Side-chain replacements in a minibinder against the tape measure chaperone

The binder covered a mostly helical surface of the tape measure chaperone, where a patch of aromatic and aliphatic side chains lay between charged rims and beside a short strand. All structures and outcomes given here were computed, and none was measured in an experiment.

Target sequence: MPETPQQKPPVSLKSLMTPSKTVTIDYPRFKGMTIDLCYLAREELIKLRKKCMSTKWDKKSHQPLEEFDEEKFIVQYCTAVVKGWKGLKYKYLEELLLVDISGLEPEDCLPYTQENAELLMKNANDFDSWVTETVGDLENFTGSK

Starting binder, 63 residues: MNISEFRAWVKRLLREGVRGEEIKRRIREKIEEIEKSDPRLARIAKRIMKLFLPLIEEEVDRE

Modelled complex:
Amino acid sequence: MPETPQQKPPVSLKSLMTPSKTVTIDYPRFKGMTIDLCYLAREELIKLRKKCMSTKWDKKSHQPLEEFDEEKFIVQYCTAVVKGWKGLKYKYLEELLLVDISGLEPEDCLPYTQENAELLMKNANDFDSWVTETVGDLENFTGSK
Amino acid sequence: MNISEFRAWVKRLLREGVRGEEIKRRIREKIEEIEKSDPRLARIAKRIMKLFLPLIEEEVDRE
Repeated sequence: MPETPQQKPPVSLKSLMTPSKTVTIDYPRFKGMTIDLCYLAREELIKLRKKCMSTKWDKKSHQPLEEFDEEKFIVQYCTAVVKGWKGLKYKYLEELLLVDISGLEPEDCLPYTQENAELLMKNANDFDSWVTETVGDLENFTGSK
Repeated sequence: MNISEFRAWVKRLLREGVRGEEIKRRIREKIEEIEKSDPRLARIAKRIMKLFLPLIEEEVDRE
């Protein structure tokens, strides 16, 4: 018995959405240095902010005050967005923050670790700013090629 | 000054129409003042400016 064509359900946007992907991007200040980054959607940033905010009673002012846990934020933000790097030479590190590399070969590279990424985000303002701007801009993650 | 007071100050500027580079400039100046007496708040304020300012702008725009 021939069947009428089944009417398709409307396509769900949720079914089309993909997990964030890792993209390798050239760090603009330093030749040969690349960073592996993930896009951080606005909704995920809102959730992360909420996890790091708290309210505590303050005896001095006799009122509740908001607190922001910056250490927790850096850990979770870095975990979400900075996945690796290559070519981060020690000579570049001297331009990012106060370090002593006198016992190191300047052309050798700092390895990626989660701890090292967190330290850069906390202490290297230009690195932090560039990562922050880059992972918040979807165009960096969706290019046609 | 505390985080709540800093955020309220930012919202007040936004309600007055201070936006774009001008609000960023004013926030940087305020952060420099805060750093003299409360470096921990200054670090948090820098994070707010870098990441959360657009969210705060939206909160104000919904009012």

The binder's third helix supplied most of the starting interface. Its L51, F52 and L55 lay across the hydrophobic patch, which included target L45, I46, F68, F73 and Y77, while its R47, K50, E58 and E59 formed salt bridges around the rim. The first helix met the target strand at E66, E67 and F68. Each mutant was made from the best design so far and compared with it.

1. The F52L mutant scored below the starting design and was set aside. F52, on the third helix, had rested against target L45, R49, F68 and F73. Leucine is smaller and lacks a ring, so it probably filled this aromatic hollow less well, although no reliable pose was obtained to show it.

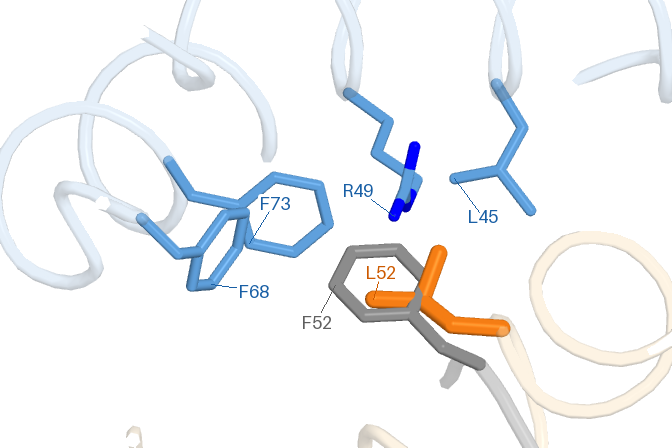
F52L beside target L45, R49, F68 and F73, with the old side chain in gray, the new one in orange and target residues in blue. In every panel, a dashed line is a polar contact in that particular model; the text follows the consensus of the predictions, so the two can differ.

2. With N2S, F52L and L55A together, predicted affinity fell steeply. Binder N2, in a loop, had only grazed target L65, whereas L55 had covered target R42, I46 and R49, next to the hollow filled by binder F52. The mutant's placement was uncertain. Shrinking two neighbouring hydrophobic side chains plausibly removed much of the packing, but the three effects were not separated.

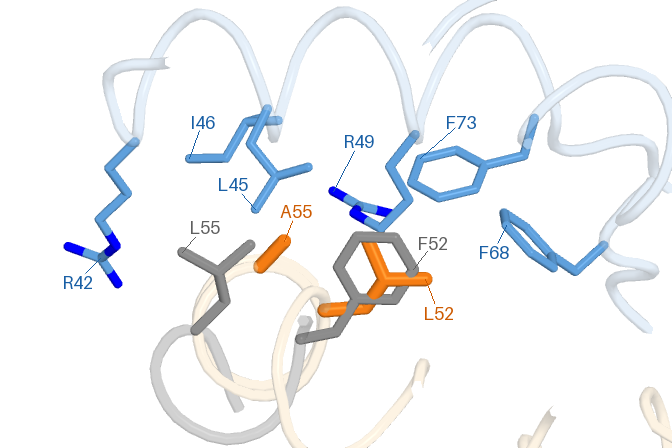
F52L and L55A with target R42, L45, I46, R49, F68 and F73.

3. E59S made the modelled interface deteriorate sharply. E59, late in the third helix, had formed a salt bridge with target R49. Serine has neither the charge nor the reach for that pairing, which may be why the binder no longer found a well-defined position.

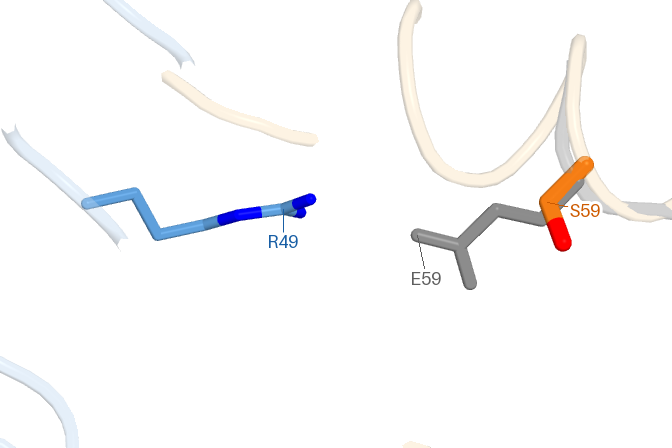
E59S near target R49, laid onto the earlier design's pose.

4. The L51F mutant scored far below the starting design. L51 had sat at the centre of the interface among target L45, F73, Y77 and T132. The larger, more rigid ring may have been hard to accommodate in this particular sequence, but the pose was too uncertain to identify a clash.

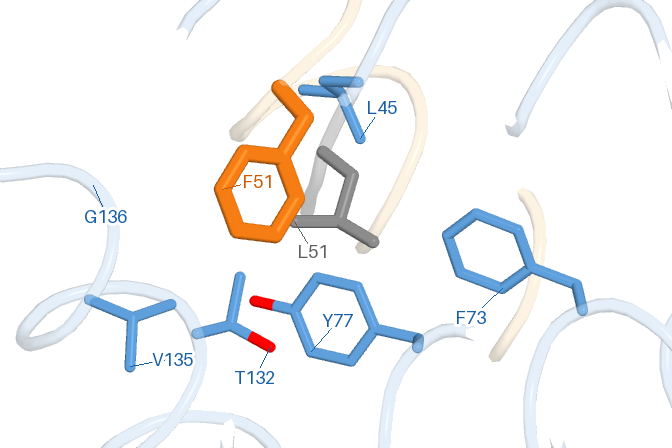
L51F among target L45, F73, Y77, T132, V135 and G136.

5. K50T left predicted affinity about level and was not kept. K50 had hydrogen-bonded to target N125 and S129 and paired with D128; the short threonine touched target T132 instead. The binder shifted, giving up some third-helix packing while its S4 reached the backbone of target F68 and its K11 paired with target E66. These gains and losses may have cancelled.

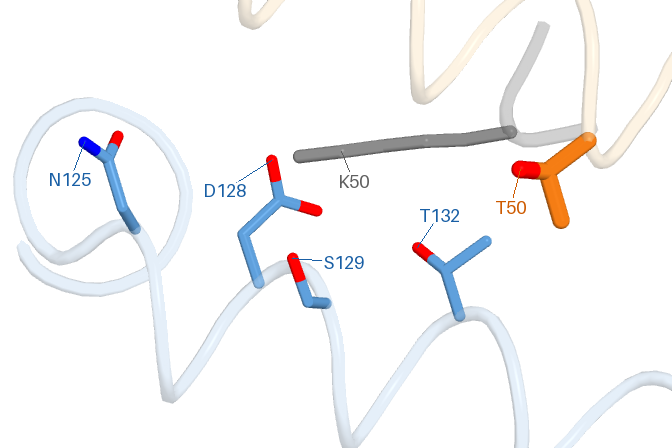
K50T with target N125, D128, S129 and T132.

6. L55I improved the modelled interface and became the best design so far. The β-branched isoleucine stayed against target I46 and R49 but no longer reached R42. Elsewhere, binder K11 and R40 gained salt bridges to target E66 and E70, respectively, and binder K50 lost its bonds to target N125 and D128. The benefit may therefore have come from adjustments across the interface.

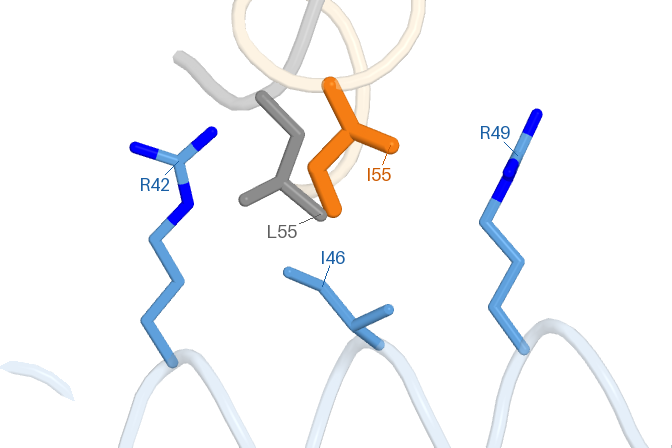
L55I beside target R42, I46 and R49.

7. Predicted affinity fell when L51M, I55L and E59D were combined. Methionine lost the contact with target L45, leucine traded target R49 for R42, and aspartate, one methylene shorter than glutamate, held no steady contact in place of the bridge to target R49. The binder also moved and lost its recently gained K11 and R40 salt bridges. No single replacement could be blamed.

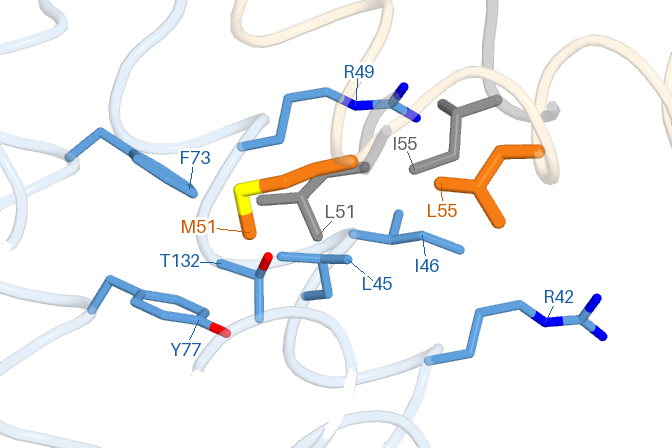
L51M and I55L with target R42, L45, I46, R49, F73, Y77 and T132.

8. R47K scored far below the best design so far. On the third helix, R47 had bridged target E70 and D128 while leaning on F73 and I74. Lysine retains the charge but lacks the broad guanidinium group, which this version of the binder may have needed to hold both acids. The mutant could not be placed reliably.

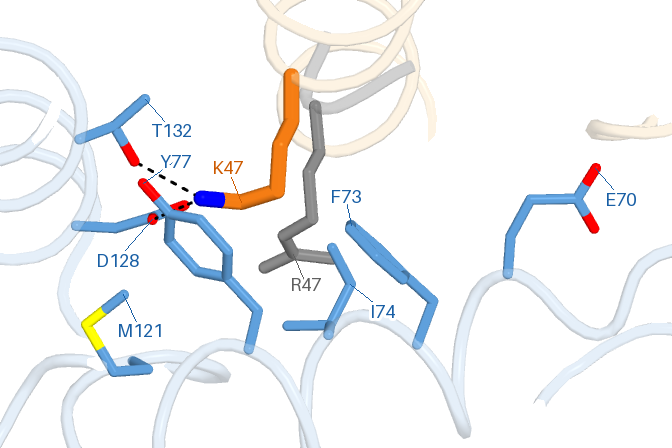
R47K with target E70, F73, I74, Y77 and D128.

9. Under R43E, R47K and F52M, the modelled interface deteriorated severely. Binder R43 had hydrogen-bonded to the backbone of target K122 and touched N125. The mutant reversed that residue's charge, removed the ring at binder position 52 and gave no dependable pose. Since R47K alone had already been very costly, little could be inferred about the other two replacements.

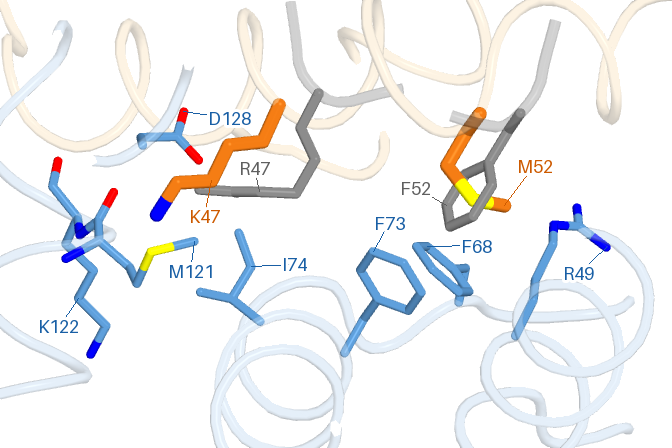
R47K and F52M with target R49, F68, F73, I74, K122 and D128.

10. L51F, now made alongside I55, sent predicted affinity far down. Leucine had still been nestled among target L45, F73, Y77 and T132, and with phenylalanine the binding geometry was again unresolved. Having isoleucine one helical turn away was evidently not enough to accommodate the ring.

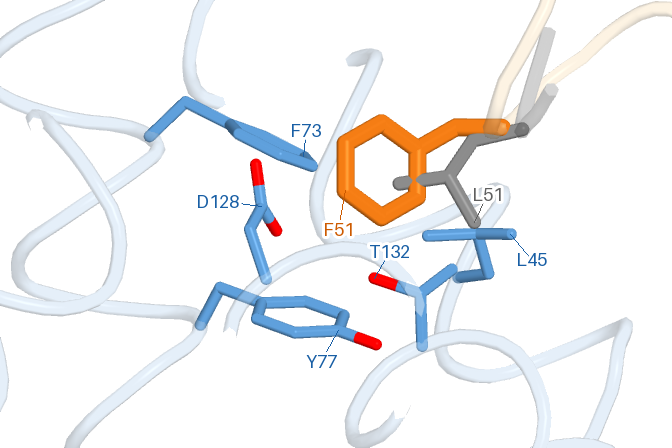
L51F beside target L45, F73, Y77, D128 and T132.

11. The R47F mutant scored below the best design so far. Phenylalanine could in principle pack near target F73 and I74, but it cannot form arginine's salt bridges to target E70 and D128. No trustworthy pose emerged, and the contacts did not explain why removing the charge cost less than the lysine replacement had.

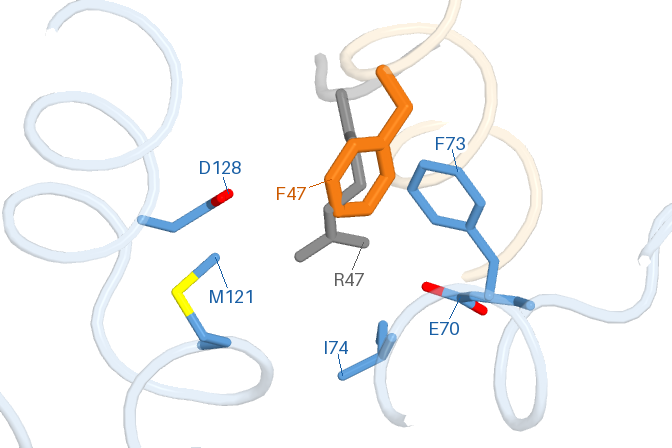
R47F with target E70, F73, I74, M121 and D128.

12. With S4N, predicted affinity rose greatly, and this mutant, still carrying I55, became the best design so far. On the first helix, S4 had merely brushed target E66 and E67. Asparagine lay against target E67 and hydrogen-bonded to the backbone of F68, suggesting that its longer amide side chain suited the distance to the strand. Binder I48 also gained packing on target F68, though binder I3 lost it.

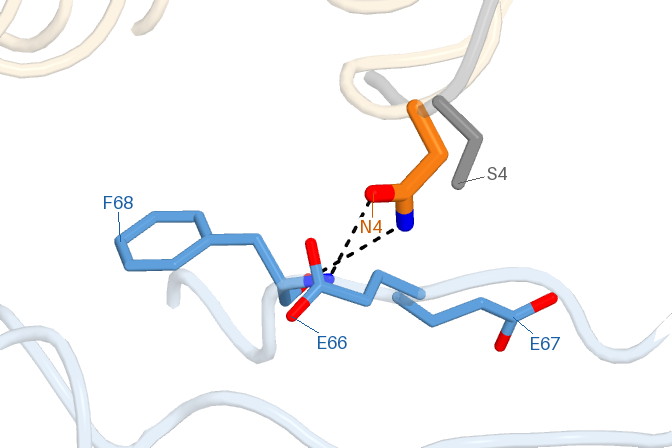
S4N beside target E66, E67 and F68.

13. The combination of R7I, I44L and L51F scored about level with the best design so far and was not carried forward. I7 removed a positive charge near target R49 but lost target M53, and L44 added contact with target F73. This time F51 was seated, leaving target F73 and reaching V135 and G136. Lost salt bridges, including that from binder R47 to target E70, may have offset the added packing.

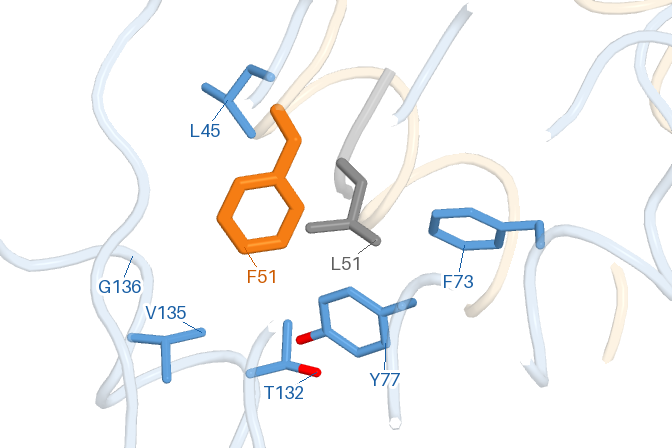
L51F with target L45, F73, Y77, T132, V135 and G136.

14. The modelled interface improved with R47K, L51F and I55L, and all three joined N4 in the best design so far. K47 kept the bridge to target D128, gave up E70 and lay along F73 and Y77. F51 extended to target V135 and G136, while L55 covered target I46 and R49. Both R47K and L51F had scored far lower as single replacements before N4 was present. They may have complemented each other, or N4 may have steadied the binder enough to admit them; the mutants did not distinguish these explanations.

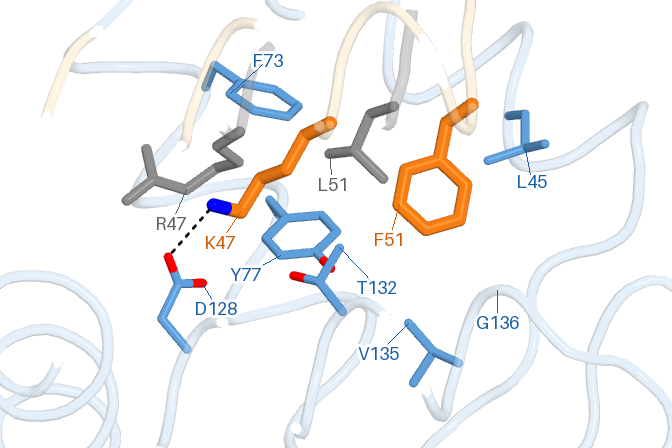
L51F and R47K among target L45, F73, Y77, D128, T132, V135 and G136.

15. L55Y brought a large fall in predicted affinity. Tyrosine touched target I46 and R49 just as leucine had, and binder K11 even lost an unfavourable approach to target R49. The contacts thus did not explain the result, although a bulky ring with a polar hydroxyl may have fitted less well than either leucine or isoleucine.

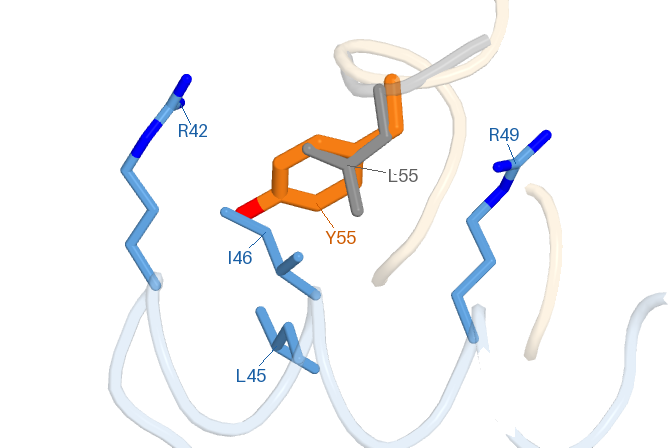
L55Y beside target R42, L45, I46 and R49.

16. The N4R mutant scored far below the best design so far. N4 had fitted against target E67 and F68 and bonded to the F68 backbone, whereas the arginine mutant had no settled placement. Taken with the serine result, this suggested a site suited to a medium-sized neutral amide, with arginine probably too long for the same geometry.

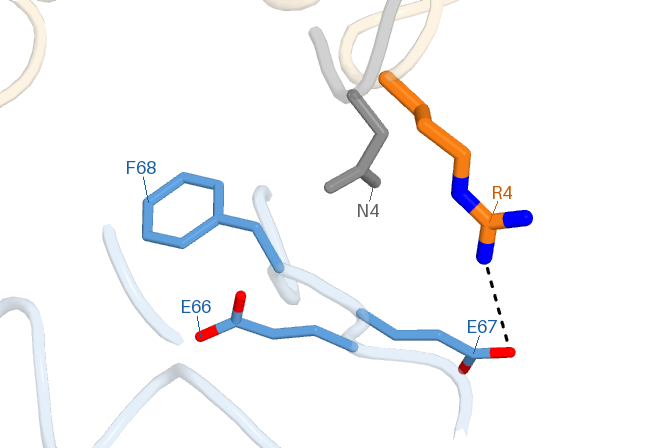
N4R with target E66, E67 and F68.

17. After F51M, the modelled interface deteriorated greatly. The ring had spanned target L45, Y77, T132, V135 and G136. Methionine is hydrophobic but narrower and more flexible, and perhaps could not support the same arrangement beside binder K47. Its own contacts could not be assigned with confidence.

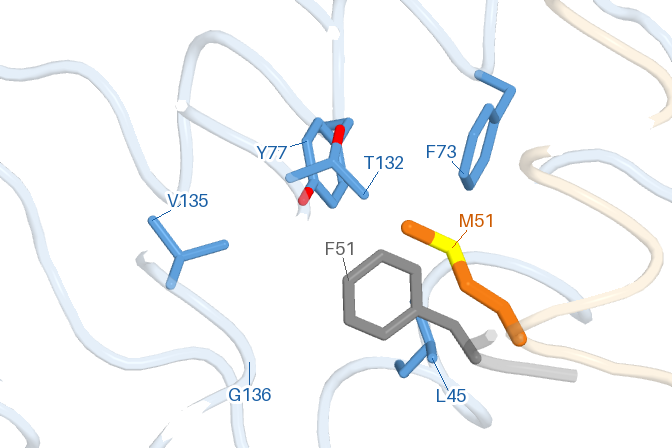
F51M among target L45, F73, Y77, T132, V135 and G136.

18. Predicted affinity dropped steeply for I44F, F51Y and I56V together. Binder I44 had lain against target E70 and F73, and binder I56 had scarcely reached target R49. Extra bulk at position 44, or a hydroxyl in the largely nonpolar site of position 51, could have been responsible, but an uncertain pose left the cause open.

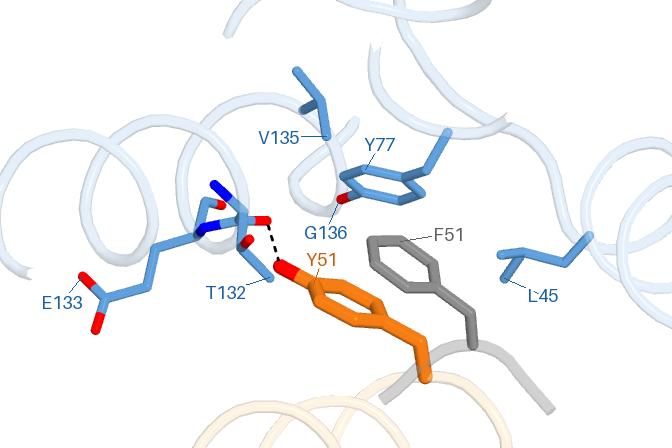
F51Y with target L45, Y77, T132, E133, V135 and G136.

19. The mutant carrying R7M, K47Y and L55P scored far below the best design so far. Binder R7 had touched target M53 and F68, binder K47 had paired with target D128, and binder L55 had covered target I46 and R49. Tyrosine cannot make that salt bridge, and proline tends to disrupt a helix. Both were plausible causes, though neither was isolated and no clear binding mode emerged.

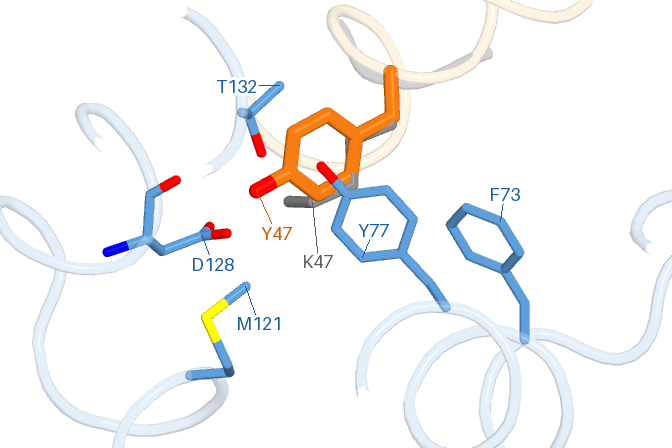
K47Y laid onto the earlier design's pose, with target F73, Y77, M121, D128 and T132.

The best design overall was mutant 14, which scored far above the start and had a confidently predicted interface. It differed from the start by S4N, R47K and L51F, with position 55 having returned to leucine.

Final binder sequence: MNINEFRAWVKRLLREGVRGEEIKRRIREKIEEIEKSDPRLARIAKKIMKFFLPLIEEEVDRE

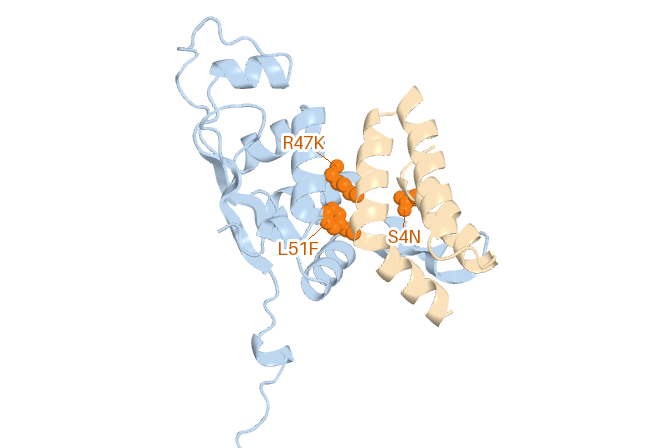
The whole final complex, with the target in pale blue, the binder in pale orange and the side chains changed by S4N, R47K and L51F as orange spheres.

The predictions favoured a binder whose third helix laid a hydrophobic ridge across the target patch. At binder position 52 they preferred phenylalanine to leucine against target F68 and F73. Position 55 suited a branched aliphatic side chain, leucine or isoleucine, over target I46 and R49. Positions 47 and 51 depended on context: arginine and leucine were preferred in the S4 designs, while lysine and phenylalanine scored best together in a design with N4 and L55. Either arrangement offered a positive charge to target D128 and a nonpolar side chain to target L45, Y77 and T132.

Around that ridge, the predictions favoured asparagine at binder position 4, reaching the backbone of target F68, which gave the clearest gain from a single replacement. They also favoured glutamate at position 59 opposite target R49, whereas position 50 tolerated threonine in the starting design. They argued against arginine at binder position 4, phenylalanine at 47, methionine at 51, tyrosine at 55 and serine at 59, and against assuming that a replacement would behave alike in every surrounding sequence.